User: The target is an NAD(P)-binding domain-containing protein from Actinomycetes.

Target sequence: MTTIAVVGATGRTGRAVVAEALARGNRVTAIVRTAGSLPPAPGLTVTVADPTVPGSLAGLLDEHHAVISALGARDRGPTTVYSAGATEIIAAMPPGGRLLVVSSAGLDIPSDAGPATRFLARALHRIMRDTYSDMARMEQLLAHSELRWTAIRPTRLTDGPAASRPRILLGTNTKAGPRTSRADLASYLLDAIDDPRTHGTAMAVSS

Starting minibinder: PPGLTPEERLAYGEQLLAEYGDELAAKIAAAVKAAEDDDDEEKIDANIDSLSPEVQELIVKLLWG

Co-folded model of the target and the binder:
């Protein structure tokens, strides 16, 4: 039996992670901003904290097998949710703790992408520049931390069922499919907890 | 647009694709040709910035969700 902390637990991705972790028989500590935002479930403990507020996570992340952050900005405007959340999570975790975060495959464009794909990716990156720049700051904070971190970089997120042949890609220059279901993303996050090949790296994933 | 239900956002995305899909394809083709002839990132960014808000939303819907 293992205990997993989920930060950003009320978003669509966070709920998928909580559900999959509980289905695997883990105990889950869900960090939520608002009391009552998740229904009660066996094995689920809900703790109220805003992970972007300095000091808010102190004492909350020091006894878990792993911490998974599914924090995300709600819109395309200026945001620090990724970097501020990472700062507080890193500060609250013991040295050498296991942290997985959700990032985006859009941070890198595969070198063999065609010109139309590269234009669309550049356009998305420019339209979403505030989000991508904050995600990049988050990944830099992880790289300078003493944690066993992994940044999972999904493609476009969907709410469809898990794929029968999911793609798991290591490194930032491998081809990913165009979509990632949140069910597959949750599965990848949990599978990566005990996979040392993922420590200290970003990995692209897709359904 | 903010405040839409998931069903309303899906319908809005389908409307954008119906109205602007050909326009987007034409702009992609023009941008691809410009990039092949001129590696000027400032010109590419200006083309992106000139996209209507509706086409920008279509790009986000197609690639970000």

All structures and binding outcomes here are computer predictions, not measurements. How does the first round go, with E41D and L63D in the binder?

Reply: The pair ranks worse than the start. Binder E41, in helix 2, originally forms a salt bridge with target R122, while L63, in helix 3, rests against target L120 and L124. The variant has no reliable placement. Putting a charge among leucines is a plausible cost, though either swap could be responsible.

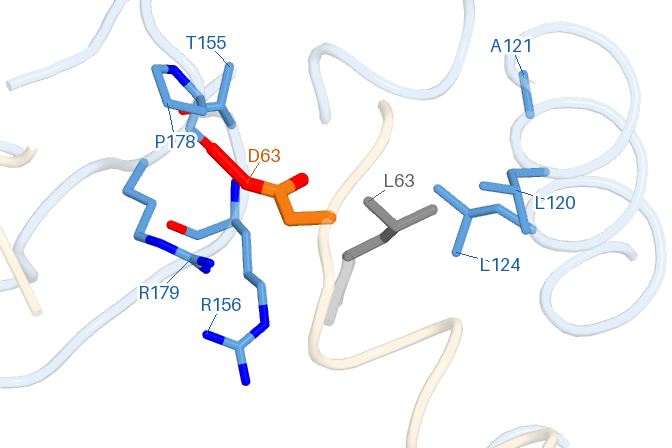
L63D near target L120 and L124, with the old side chain gray, the new one orange and target residues blue. Each close-up shows one of several predicted models, with close polar atoms joined by dashes; the text counts only contacts that most of the models share.

User: What about I28T with D45E?

Reply: This ranks better and becomes the best design so far. In helix 1, the smaller T28 keeps contact with target A116 and F119 but gives up L120. In helix 2, E45 retains the salt bridges to target R122 and R126, with less packing around them. These contacts don't explain the gain, and neither swap can be credited alone.

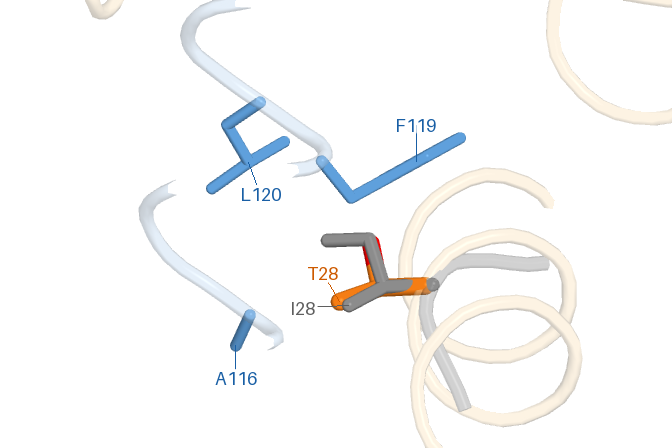
I28T beside target A116, F119 and L120.

User: Building on that, how do E41Q and I44W fare?

Reply: They rank far worse. Q41 lacks the charge that pairs with target R122, and tryptophan adds a large ring to helix 2 where I44 only grazes that arginine. Crowding is possible, but the new arrangement is too uncertain to tell.

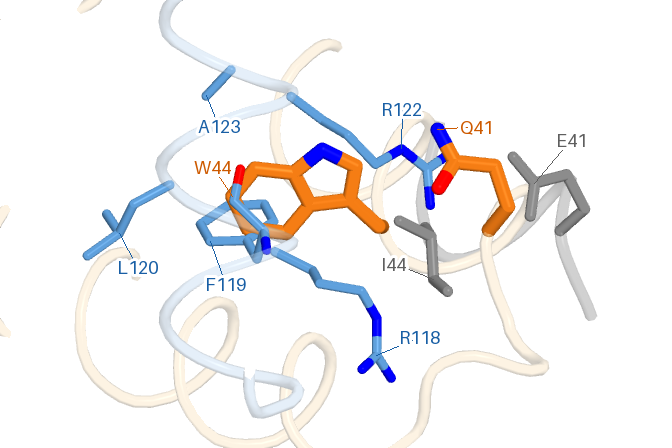
I44W and E41Q, laid onto the earlier design's pose, near target R118, F119 and R122.

User: And E57N with L62F?

Reply: That combination is computed to be strongly unfavorable. In helix 3, E57 pairs with target R76, and L62 has a backbone hydrogen bond with target R156. The variant has no dependable bound structure, so both lost charge and added bulk remain suspects.

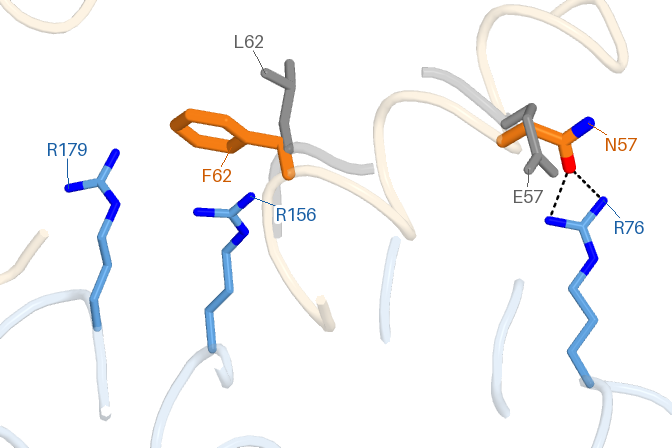
E57N and L62F with target R76, R156 and R179.

User: What happens with T28L and L62S?

Reply: The design ranks far worse. The binder shifts, and L28 meets target L120 instead of A116 and F119, while binder V32 and A35 move against that phenylalanine. S62 keeps the backbone bond with target R156. Helix 1 may be seated less well, but the serine could also contribute.

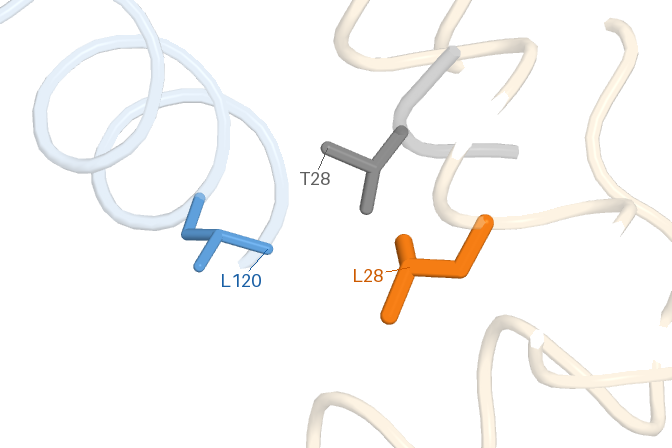
T28L near target L120, with the old binder laid onto the new pose.

User: How does K61W do alone?

Reply: It ranks better, joining T28 and E45 in the best design so far. This helix 3 position has a backbone hydrogen bond with target R156 before and after, so the contacts offer no clear cause. Removing a positive charge near the arginine may help, as might an aromatic ring, which generally suits an arginine neighbor.

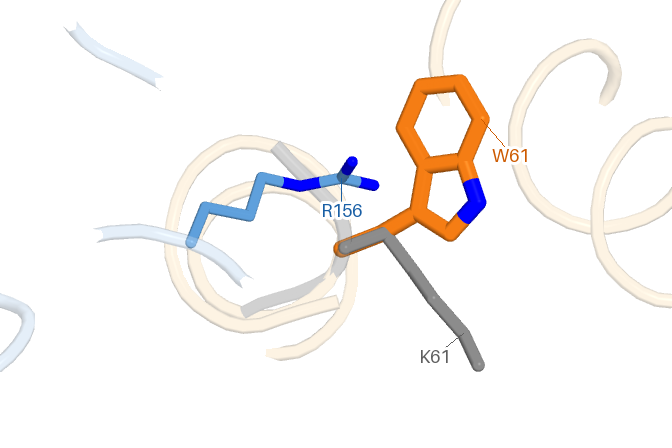
K61W beside target R156.

User: What comes of I59V plus W64L?

Reply: The ranking is about the same, so neither is kept. In helix 3, V59 still touches target L124 and I127. L64 keeps target M128 but trades T131 and Y132 for L124. Elsewhere, binder L24 gains target L120, V60 moves from target R76 to I127, and W61 loses its backbone bond. The gains and losses may cancel.

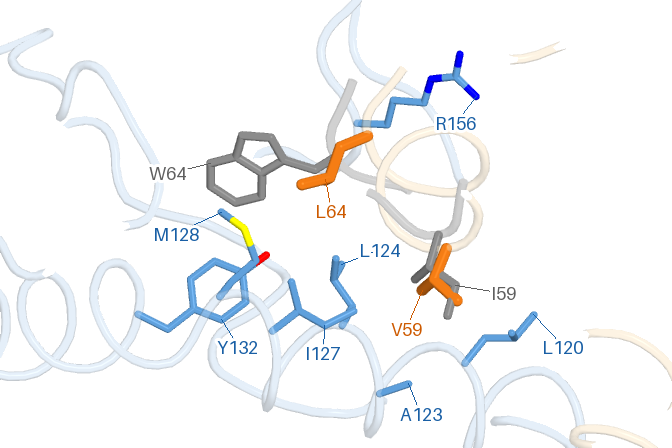
W64L and I59V among target L124, I127, M128 and Y132.

User: And a round with A31Q and W61E?

Reply: It ranks far worse. E61 adds a salt bridge with target R156, and Q31, in helix 1, lies against target F119 as the alanine does. However, binder N47 loses that ring, and E45 loses its bridge to target R122. The larger glutamine may disturb this patch, or the tryptophan may be missed.

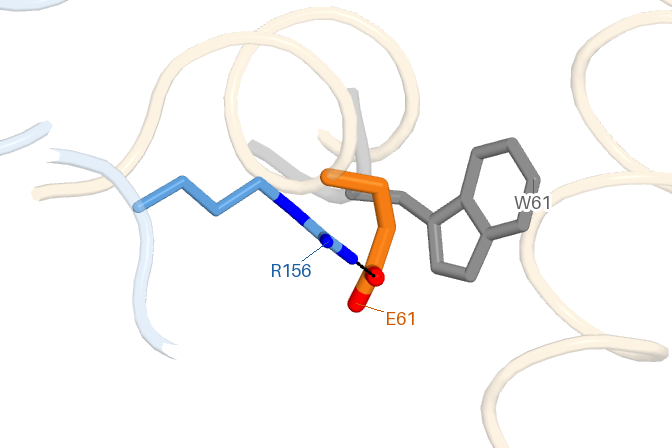
W61E next to target R156.

User: How about I48W with L63I?

Reply: These are computed to be highly unfavorable. I48, in helix 2, nestles among target F119, R122, A123 and R126, while L63 covers target L120 and L124. The variant cannot be placed with confidence. Tryptophan may be too large for its spot, although the altered branching at 63 could matter too.

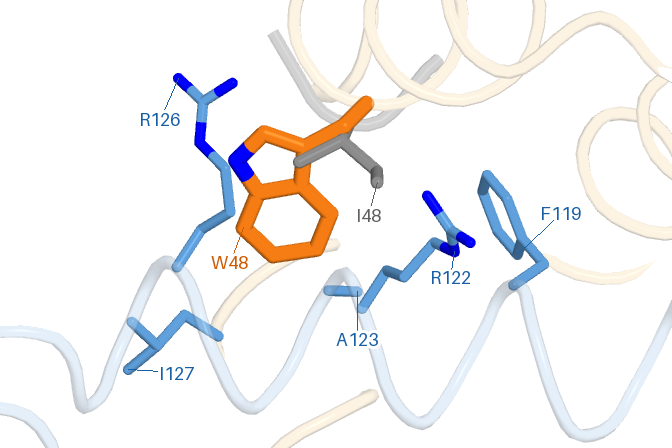
I48W amid target F119, R122, A123 and R126.

User: What does V60E do?

Reply: On its own, it ranks far worse. V60, in helix 3, leans on target R76, so a salt bridge might seem likely, yet no reliable complex emerges. Target L124, I127 and M128 are nearby, and a carboxylate probably fits poorly in such nonpolar surroundings.

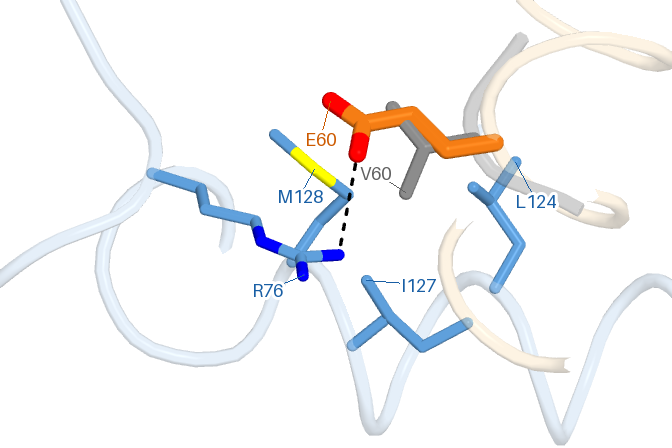
V60E with target R76, L124, I127 and M128.

User: And V32L?

Reply: This swap is computed to be strongly unfavorable. From helix 1, both residues touch target P115 and A116, and binder V60 even gains target I127 and M128. The contacts don't account for the drop, though the compact valine may fit more closely.

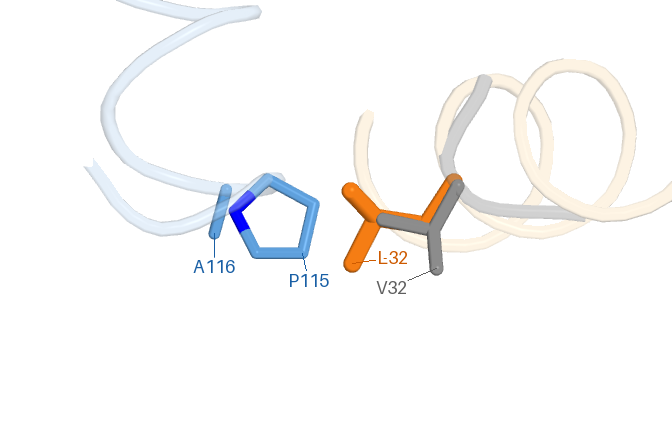
V32L beside target P115 and A116.

User: Where does I44E rank?

Reply: It ranks worse. E44 stays against target R122 and adds a salt bridge to it, but binder E41 loses its own bridge there, and N47 leaves target F119. The new ion pair seems only to replace an existing one while unsettling nearby packing.

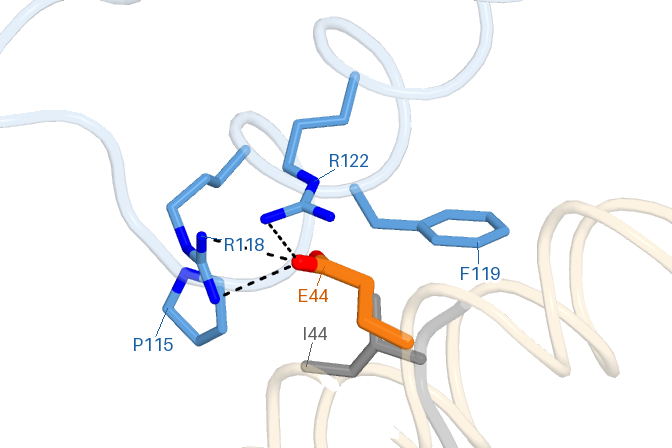
I44E near target R118, F119 and R122.

User: What about I48L together with L51H?

Reply: Together they rank far worse. Leucine changes the shape of the side chain lodged between target F119, R122, A123 and R126. Histidine adds polarity to a binder loop where L51 just brushes target A123. With no trustworthy structure for the variant, the cause stays open.

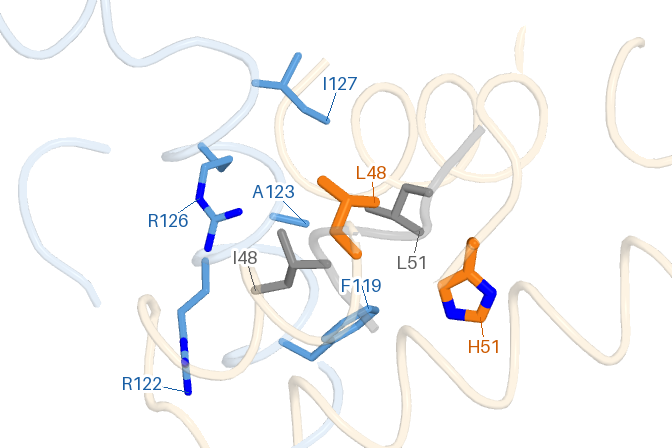
I48L and L51H, laid onto the earlier design's pose, near target F119, A123 and R126.

User: How does N47I turn out?

Reply: It is computed to be favorable and is carried into the best design so far. This helix 2 position lies against target F119 either way. A nonpolar isoleucine probably suits the aromatic ring better than an amide, which prefers hydrogen bonding partners.

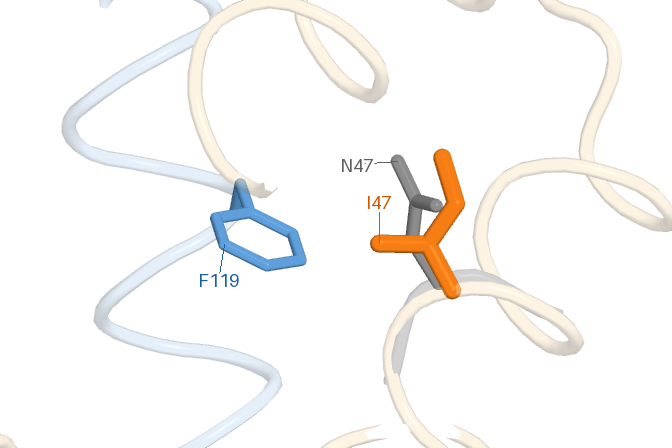
N47I beside target F119.

User: From there, what does E45G do?

Reply: The ranking hardly moves, and E45 stays. Glycine gives up the salt bridges to target R122 and R126 and only skims those residues, which suggests the bridges add little to predicted binding.

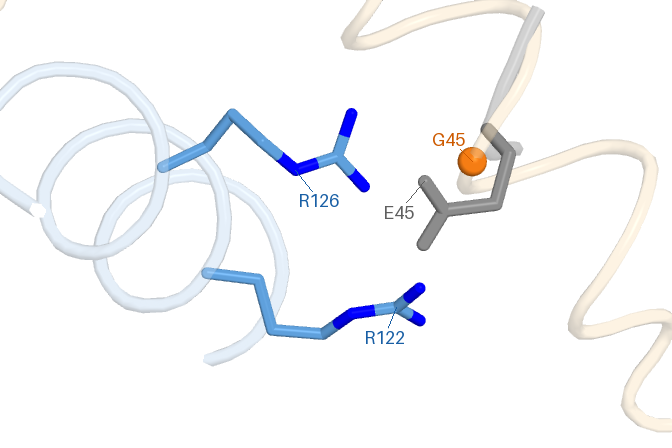
E45G with target R122 and R126.

User: And E41V?

Reply: It ranks about level and is not adopted. The salt bridge to target R122 disappears, V41 finds no consistent partner, and binder I44 also loses that arginine. The charge at 41 appears dispensable here.

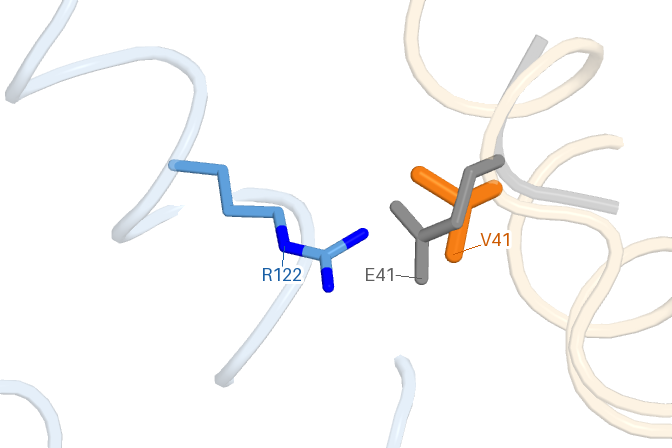
E41V near target R122.

User: What is the result of I44R?

Reply: There is essentially no change in rank, so I44 remains. The isoleucine rests on target R122, whereas R44 makes only glancing contact with target F119. That packing seems to matter little in this design, and the flexible arginine may simply avoid the like charge.

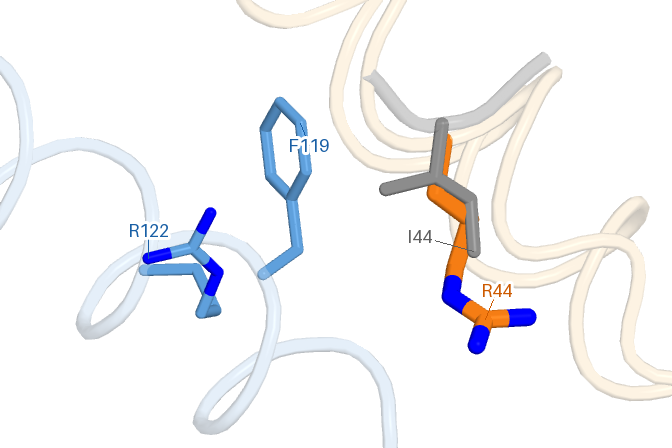
I44R near target F119 and R122.

User: How does L62R compare?

Reply: It comes out about even, and L62 is retained. The backbone hydrogen bond with target R156 persists, consistent with a contact that does not need the leucine side chain.

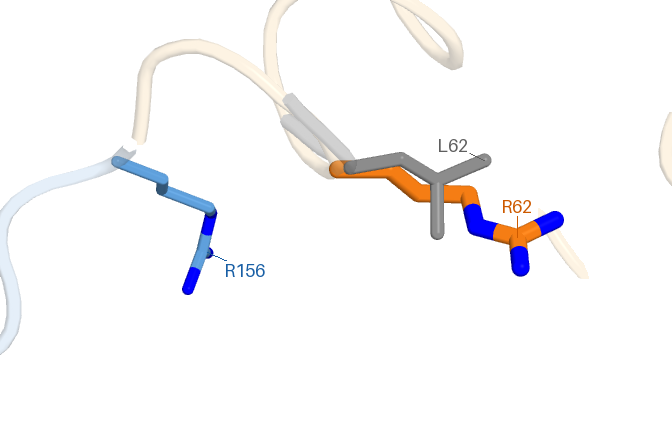
L62R beside target R156.

User: Which design is best overall?

Reply: The one carrying I28T, D45E, N47I and K61W. It ranks far better than the start, and its interface is predicted with confidence.

Final sequence: PPGLTPEERLAYGEQLLAEYGDELAAKTAAAVKAAEDDDDEEKIEAIIDSLSPEVQELIVWLLWG

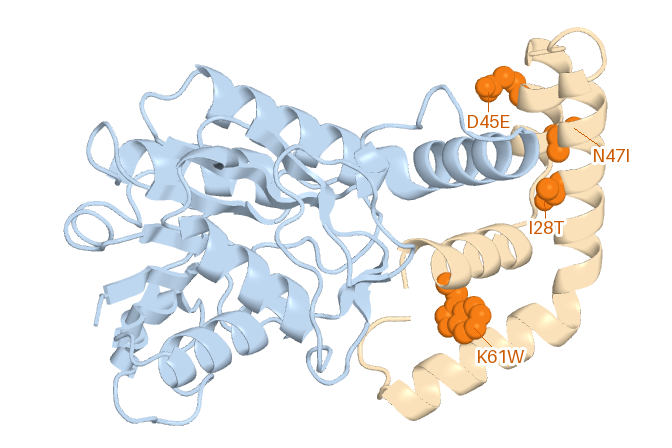
The whole final complex, with the target pale blue, the binder pale orange and the side chains that differ from the start as orange spheres.

User: What does this target want from a binder?

Reply: The predictions favor closely fitted, mostly nonpolar side chains along the target's helical surface from P115 to M135. In binder helix 1, that means compact T28, A31 and V32 against target P115, A116 and F119. In helix 2, it means hydrophobic I47 and I48 around target F119. Helix 3 contributes I59, V60 and L63 across target L120, L124, I127 and M128, with W64 reaching Y132 and M135, although smaller hydrophobic residues at 59 and 64 are tolerated together. Near target R156, tryptophan is preferred to lysine at binder position 61.

Acidic binder residues face target R76, R122 and R126, but the bridges from 41 and 45 can each go with little effect, and adding glutamate at 44 or especially 60 is unfavorable. The predictions also argue against leucine at 32. Replacing I48 or L63, or placing larger residues at 28 or 31, looks risky too, though that evidence comes only from paired swaps.